# Designing a Minibinder Against Thymidylate Kinase

Target, thymidylate kinase: MIEGLFIVLEGVDGAGTTTHTKRLADALRERGLPVHTTREPSDGPIGVQIRQILTGRIVVPGMTGPRPPSWTTMALLFAADRMDHIESSITPNLMDGVTVISDRYYHSSVAYQSITGGGEAETVAWVKEINRHARRPDLTIVLDVPDEVAARRRAARGASRELFDDYELQTQLAAFYRRFAEHFPGERIEFVIADRDVEEVAADVLAIVKRLRRDPD

Starting binder, the first current lead: MSKRDLLNYFFNLVRLASSDDDGDITIEELDRALEQFASYVAKSDDLTPEEKDKLFSMAKNLVSDFLEDGDPETADKILDKIEKIFFRRR

Computed backbone of the complex, before any changes:
């Protein structure tokens, strides 16, 4: 049995990872390929717990009342959800010859958990370490939104330059995504400029996958 | 509770709320999440008044982006509630 391909779409918030996951899946299905789409956090029990924490349905007790989980607890919960997601869904589909397209994966954990701590190398290394047993994708596509467009959108909303400046944090996140090839050496990572017509972006994403199928090494 | 934990919680909420999937999070879930976030901010000894103001501004941006400026009455209701919590004296 020839295994399916494991493809991941990544990007900052608003880069279109959900839209392009669906479009790529449809395009591959039209070509006769079996495809399973998924996302993280997953629909599994740990992914449900993450969503319940984030939406306030469950709280973590603290010494002075409810508190958010620590960033390390969140990183571990995402890693645990990911391992369960791989075992229960990703790997079984791949073994059945079904291509899996995931809307985000461990690259999001490294990016988001690290940037909230200033992007320190120790944080990056630790988040990578807790995910080291996660199945590696055959291809990761980063949907890239230019800094100038992100800056104009935030400026229109009156963003400031304070410590919690949303513009600076989003710029740091985008910059981190652009360095994914450095952060994930040995992985096949491709970049697509996402601030374009949706059909143009989808065509580029599909072209990358077609190249992967011709030259999987 | 640290600034890092608060930022991490908020960014994960932003990521969840920014999904293109219509079924990922509802406005009622966002309202509850922001109320809980406001409670965390109000209890934090690690934030200056200026930092609280900035976090509230970020929450306003999240509500505006989620509703795409299409329901200002709902946005005002959510923001009025969480503002009272954000700036509640301890």

The structures and effects described here are computed, not measured: plausible predictions from a structural model that no experiment has verified.

## 1. K3F/R4L/K43F

This variant changes two neighbors on the binder's helix 1 and one residue on helix 2. The triple substitution is predicted to be neutral, so the current lead stays. In the lead, binder K3 packs against target F164, while R4 lies on W71, T116 and G117 and hydrogen-bonds to T123. F3 finds no lasting partner, and L4 keeps only a faint touch on W71 and T116. On helix 2, F43 settles on G65 and P66, where K43 made only slight contact. That new apolar packing may offset what is lost around position 4.

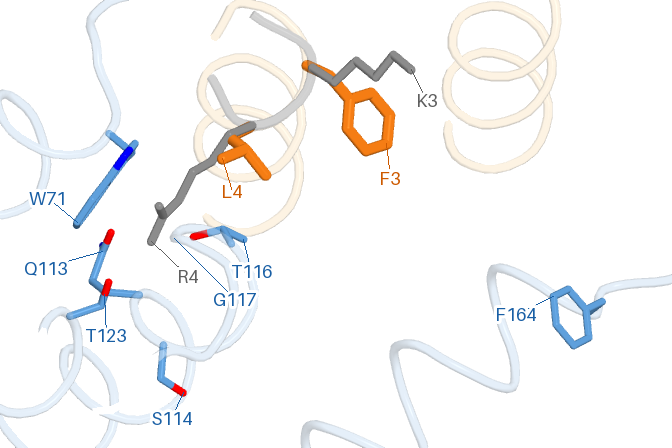
Close-up of K3F and R4L, with the old side chains in gray, the new ones in orange and target residues including W71, T116, T123 and F164 in blue. The close-ups each come from a single predicted structure, whose polar contacts are dashed; only those that persist from model to model count as bonds in the text.

## 2. K3V/D5L/F11M

All three substitutions fall on helix 1. The variant is a poorer predicted binder than the current lead, which is retained. D5 packs on target S70 and hydrogen-bonds to the backbone of W71. L5 packs on P68 and S70 but has no polar group with which to keep that bond, a likely part of the cost. V3 loses K3's contact with F164, and M11 exchanges F11's packing on L169 for Y112 while staying on T116. The three changes came together, so none can be blamed alone.

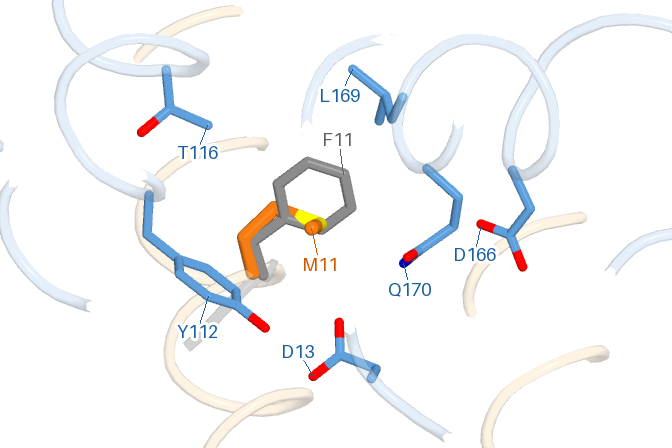
Close-up of F11M, with target residues including Y112, T116 and L169.

## 3. R4I/Q36N

Here one substitution is on helix 1 and the other on helix 2. The calculation rates the pair as neutral, and the current lead does not change. I4 still packs on target W71 and T116, although R4's contact with G117 and its hydrogen bond to T123 are gone. Position 36 touches the target only weakly in either form: Q36 near V59 and P66, N36 near G56. Isoleucine's apolar surface probably suits W71 well enough to make up for the missing hydrogen bond.

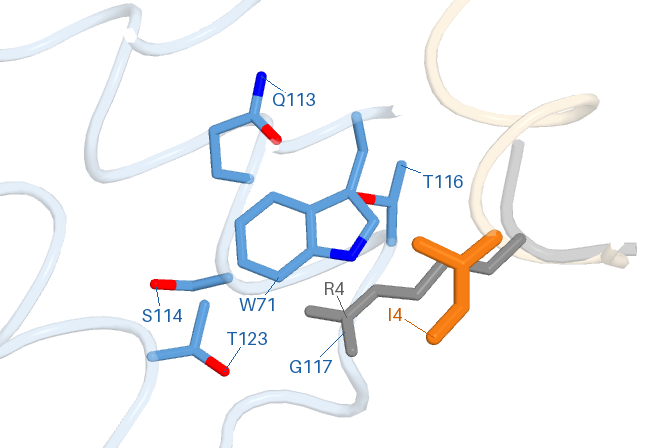
Close-up of R4I, with target residues including W71, T116, G117 and T123.

## 4. R4E/Y40K/N61D

This variant alters helices 1, 2 and 3 at once. It is strongly disfavored by the calculation, and the current lead remains in place. E4 has only weak contact with W71, T116 and G117, and the hydrogen bond to T123 is lost. K40 still packs on R67 and P68, and hydrogen-bonds to the backbone of P66 where Y40 used that of R67. On helix 3, D61 places a negative charge near target D166, and repulsion between the two probably contributes. How the penalty divides among the three substitutions is unknown.

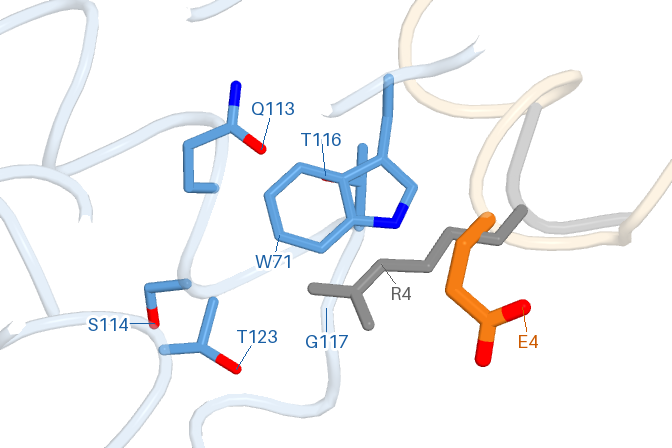
Close-up of R4E, with target residues including W71, T116, G117 and T123.

## 5. S19H/A33Q

One substitution is in the loop after helix 1, the other on helix 2. Together they are predicted to be deleterious, and the current lead is kept. Both new side chains gain hydrogen bonds: H19 to target R39, and Q33 to the backbone of L54 and G56. Meanwhile binder Y9 loses both its packing on L54 and its hydrogen bond to that residue's backbone. Glutamine is much larger than alanine, so it may be crowding Y9 out, and the new bonds do not make up the difference.

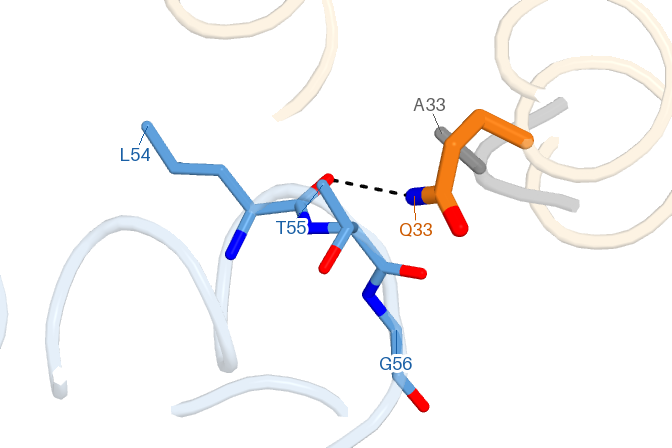
Close-up of A33Q, with target residues L54, T55 and G56.

## 6. R4I/L7N

Both of these positions are on helix 1. The variant is predicted to bind about as well as the current lead and does not replace it. I4 packs on target W71 and G117 but gives up T116 and the hydrogen bond to T123. L7 packs on T116 and F164, whereas N7 only grazes T116 and L169. The contact that I4 keeps with W71 may be enough to hold this end of the helix in place.

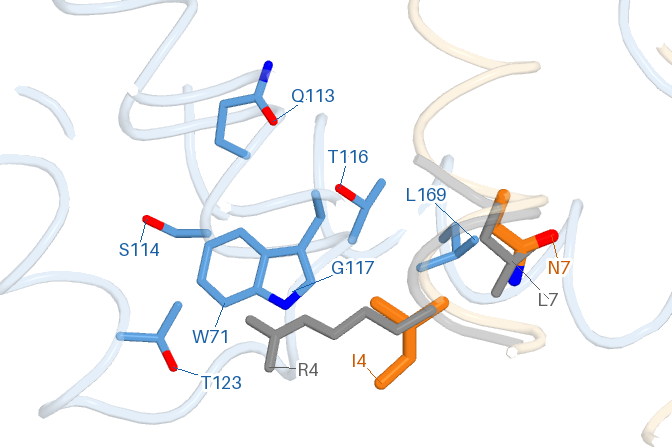
Close-up of R4I and L7N, with target residues including W71, T116, G117 and L169.

## 7. F11Q/E29Q/A33N

This variant makes one substitution on helix 1 and two on helix 2. It is a much poorer predicted binder, so the current lead stands. Q11 packs on target Y112 and T116, losing L169. Q29 still rests on T55 but, being uncharged, cannot keep E29's salt bridge with R57. N33 adds a hydrogen bond to the backbone of L54. Polar glutamine is probably a weak substitute for phenylalanine's apolar surface, though the trial cannot separate that effect from the changes on helix 2.

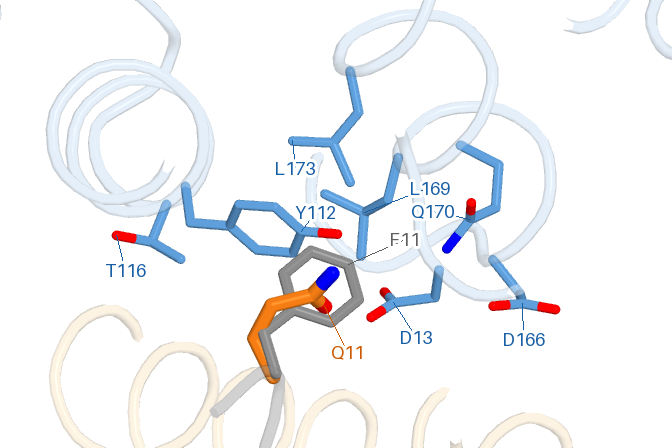
Close-up of F11Q, with target residues including Y112, T116 and L169.

## 8. Y9F/Y40F/L47Y

Two tyrosines lose their hydroxyls, on helices 1 and 2, and a loop leucine becomes tyrosine. The effect is predicted to be neutral, and the current lead is unchanged. F9 cannot hydrogen-bond to the backbone of target L54, but it still packs on L54 and P68 and reaches P69. F40 likewise loses the bond to the backbone of R67 while staying on P66, R67 and P68. Y47 drops L47's contact with F164. The aromatic packing kept at positions 9 and 40 plausibly limits the cost.

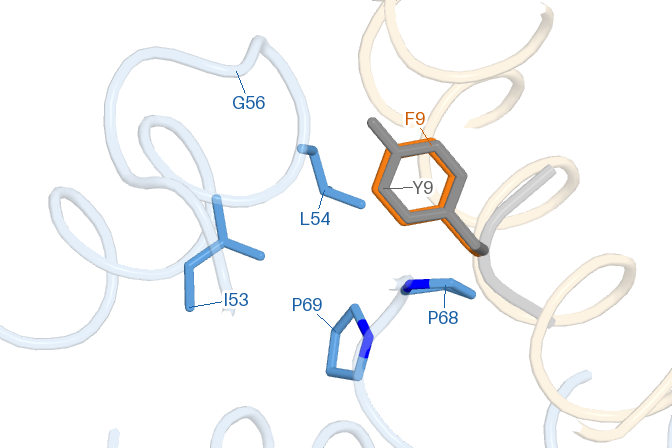
Close-up of Y9F, with target residues including L54, P68 and P69.

## 9. R4K/L7I

This pair returns to positions 4 and 7 of helix 1 with conservative replacements. The calculation finds no meaningful change, and the current lead carries on. K4 packs on target W71 and G117 without R4's contact to T116 or its hydrogen bond to T123. I7 keeps T116 but leaves F164. Both replacements preserve the general character of the originals, positive at 4 and aliphatic at 7, which may be why so little changes.

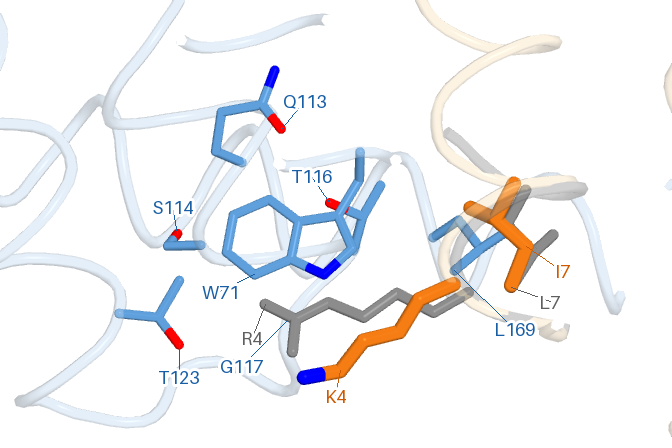
Close-up of R4K and L7I, with target residues including W71, T116, G117 and T123.

## 10. Y40N/M58Q

This variant places polar side chains on helices 2 and 3. It is predicted to be beneficial and becomes the current lead. That is not obvious from the direct contacts: N40 only brushes P66, R67 and P68, where Y40 packed and hydrogen-bonded, and Q58 trades M58's packing on F164 for a light touch on E168. Elsewhere, binder D5 gains a salt bridge with target R67. This attraction between opposite charges may help, but it also appeared in two disfavored variants, so it is not a full explanation.

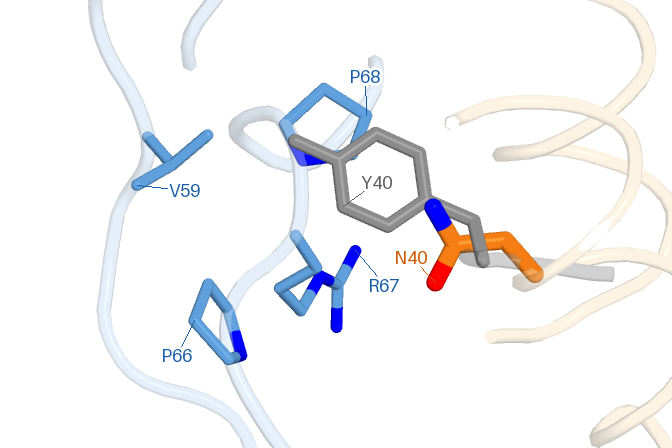
Close-up of Y40N, with target residues V59, P66, R67 and P68.

## 11. F11L/R15M/K54S

Two substitutions are on helix 1 and one is on helix 3. The combination is a better predicted binder and is carried forward as the current lead. L11 packs on target Y112 and I115 instead of T116 and L169. M15 keeps R15's packing on F78, R104 and Y112, and its backbone gains a hydrogen bond to D13. S54 gives up only a slight contact with F164. Methionine also removes a positive charge from beside the positively charged R104, a probable advantage, though the gain belongs to the set.

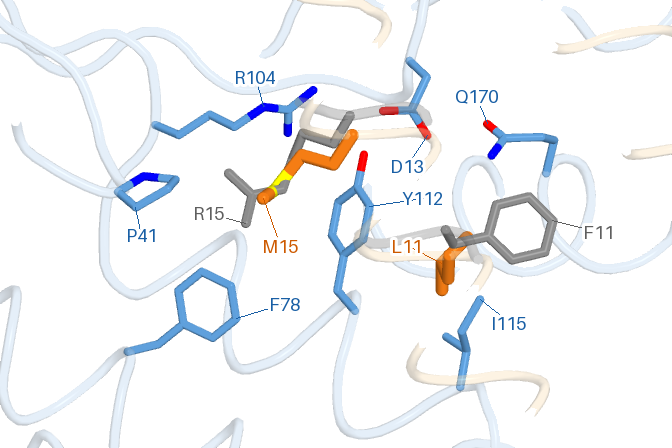
Close-up of F11L and R15M, with target residues including D13, F78, R104, Y112 and I115.

## 12. K43R/L79I

One substitution is on helix 2, the other on helix 4. The variant is predicted to be neutral, leaving the current lead as it was. K43 hydrogen-bonds to the backbone of target T64. R43 keeps that bond, adds one to the backbone of P66 and packs on T64. Position 79 has no lasting contact with the target in either form. Since both side chains at 43 are positively charged and polar, they probably do much the same job.

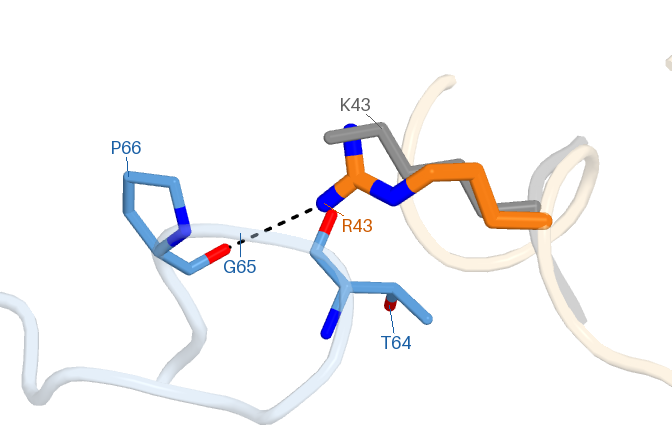
Close-up of K43R, with target residues T64, G65 and P66.

## 13. L7F/M15W/L16F

Three helix 1 side chains are replaced by larger aromatic ones. The result is predicted to be deleterious, and the current lead is retained. Each newcomer packs well: F7 on target T116 and L169, W15 on P41, L54, R104 and Y112, and F16 on R51, L54 and T55. Yet the backbone hydrogen bond from position 15 to D13 disappears, as do salt bridges from binder D5 to R67 and from D24 to R51. The added bulk may disturb the fit of the helix, though which ring matters most is unresolved.

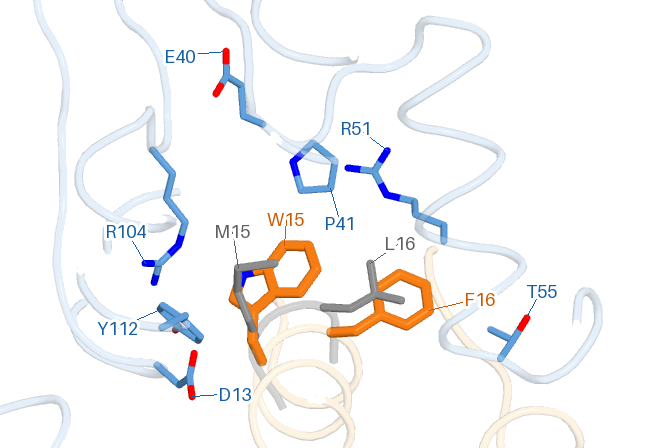
Close-up of M15W and L16F, with target residues including P41, R51, T55, R104 and Y112.

## 14. M15S/I25T/Q58E

These substitutions are on helix 1, in the following loop and on helix 3. The calculation strongly disfavors the variant, and the current lead stays. S15 packs only on target Y112, losing F78, R104 and the backbone bond to D13. T25 barely reaches T55, on which I25 packs, and E58 has only a weak contact with Q170. Salt bridges from binder D5 and D24 are lost as well. Serine and threonine offer less apolar surface than the residues they replace, which probably accounts for some of the loss.

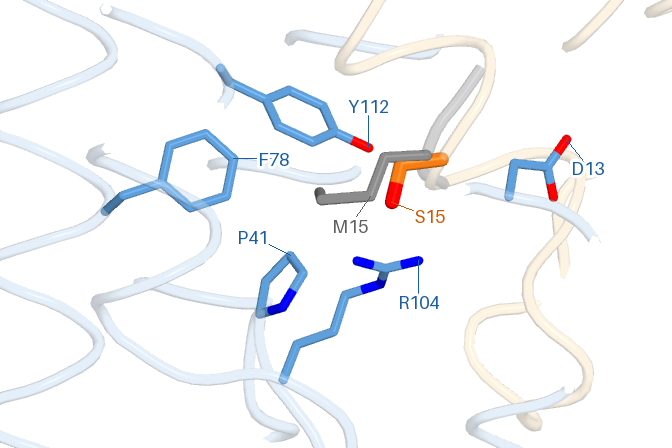
Close-up of M15S, with target residues including D13, F78, R104 and Y112.

## 15. R4S/N12G/M15Y

All three positions are on helix 1. This is a poorer predicted binder, and the current lead is not replaced. S4 still packs on target W71 and hydrogen-bonds to the backbone of T116, but it loses G117 and T123. G12 has little more than a trace of N12's packing on L54 and F78, as expected of a residue without a side chain. Y15 packs on P41 and R104 and hydrogen-bonds to the backbone of E40, while M15's contacts with F78, Y112 and D13 are lost. The separate contributions cannot be told apart.

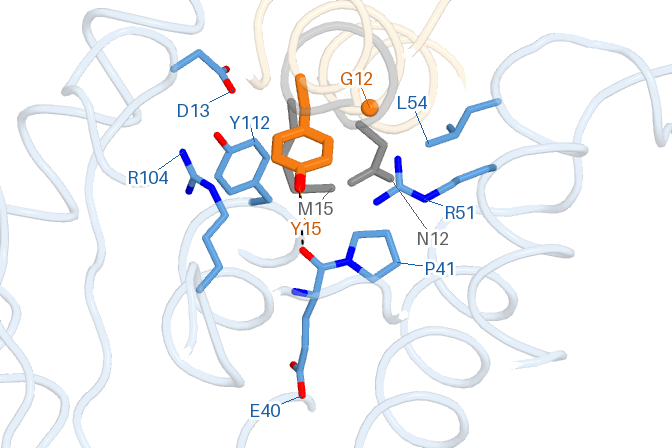
Close-up of N12G and M15Y, with target residues including E40, P41, L54, R104 and Y112.

## 16. N8S/A33G/Q36L

One substitution is on helix 1 and two are on helix 2. Their combined effect is predicted to be neutral, so the current lead holds. S8 matches N8, packing on target W71 and hydrogen-bonding to Q113. G33 is left with only faint contact around T55, on which A33 packs. L36 packs on V59, P66, R67 and P68, where Q36 had only light contacts. This added apolar packing may compensate for what glycine gives up.

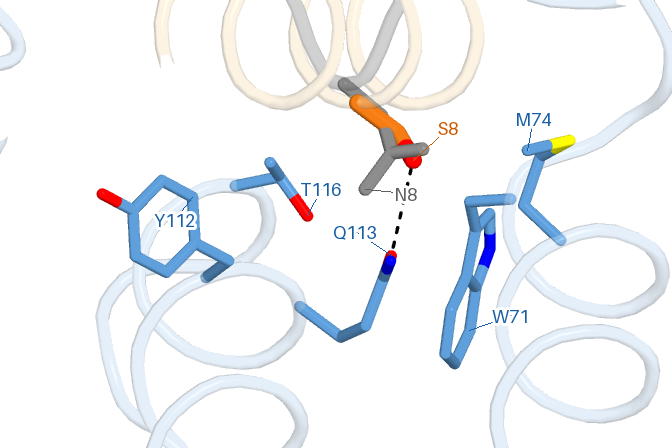
Close-up of N8S, with target residues including W71, Y112, Q113 and T116.

## The best design

The best predicted binder overall is the starting design with Y40N/M58Q and F11L/R15M/K54S.

Final binder: MSKRDLLNYFLNLVMLASSDDDGDITIEELDRALEQFASNVAKSDDLTPEEKDSLFSQAKNLVSDFLEDGDPETADKILDKIEKIFFRRR

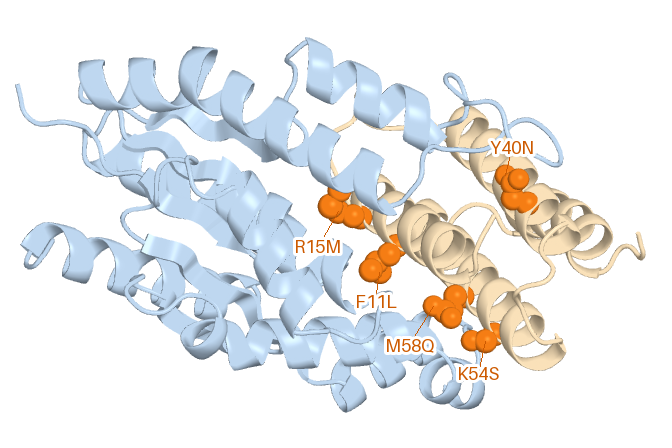
The whole final complex, with the target in pale blue, the binder in pale orange and the side chains that differ from the start as orange spheres.

## What this target wants from a binder

The predictions favor a binder whose first helix carries most of the interface. At position 11, facing target Y112 and I115, they favor leucine; variants with methionine or glutamine there did worse, though always alongside other changes. Position 15, beside F78, R104 and Y112, seems to want methionine: variants with serine, tyrosine or tryptophan all lost ground, again in combinations. Position 4, against W71, is more forgiving. Leucine, isoleucine and lysine all appeared in neutral variants, so arginine's hydrogen bond to T123 looks dispensable, while glutamate appeared in a strongly disfavored one and is best avoided.

Around these positions, an aromatic residue at 9 suits L54 and P68, and D5 is worth keeping for its bond to the backbone of W71. Position 7 accepts isoleucine or even asparagine, but phenylalanine came with a loss. On helix 2, position 33 should stay small, since alanine and glycine fare better than variants with asparagine or glutamine. Position 40 need not be aromatic: asparagine was part of a gain and phenylalanine of a neutral variant, whereas lysine came with a large loss. In the loop after helix 1, acidic residues suit the target's R39 and R51, as D21 and D24 show in the final model.

The broader lesson is that a new contact does not guarantee a better predicted binder. Several variants gained hydrogen bonds or packing and still fell behind, often as contacts elsewhere were lost. Because nearly every effect here comes from a combination, testing these substitutions singly would be the natural next step.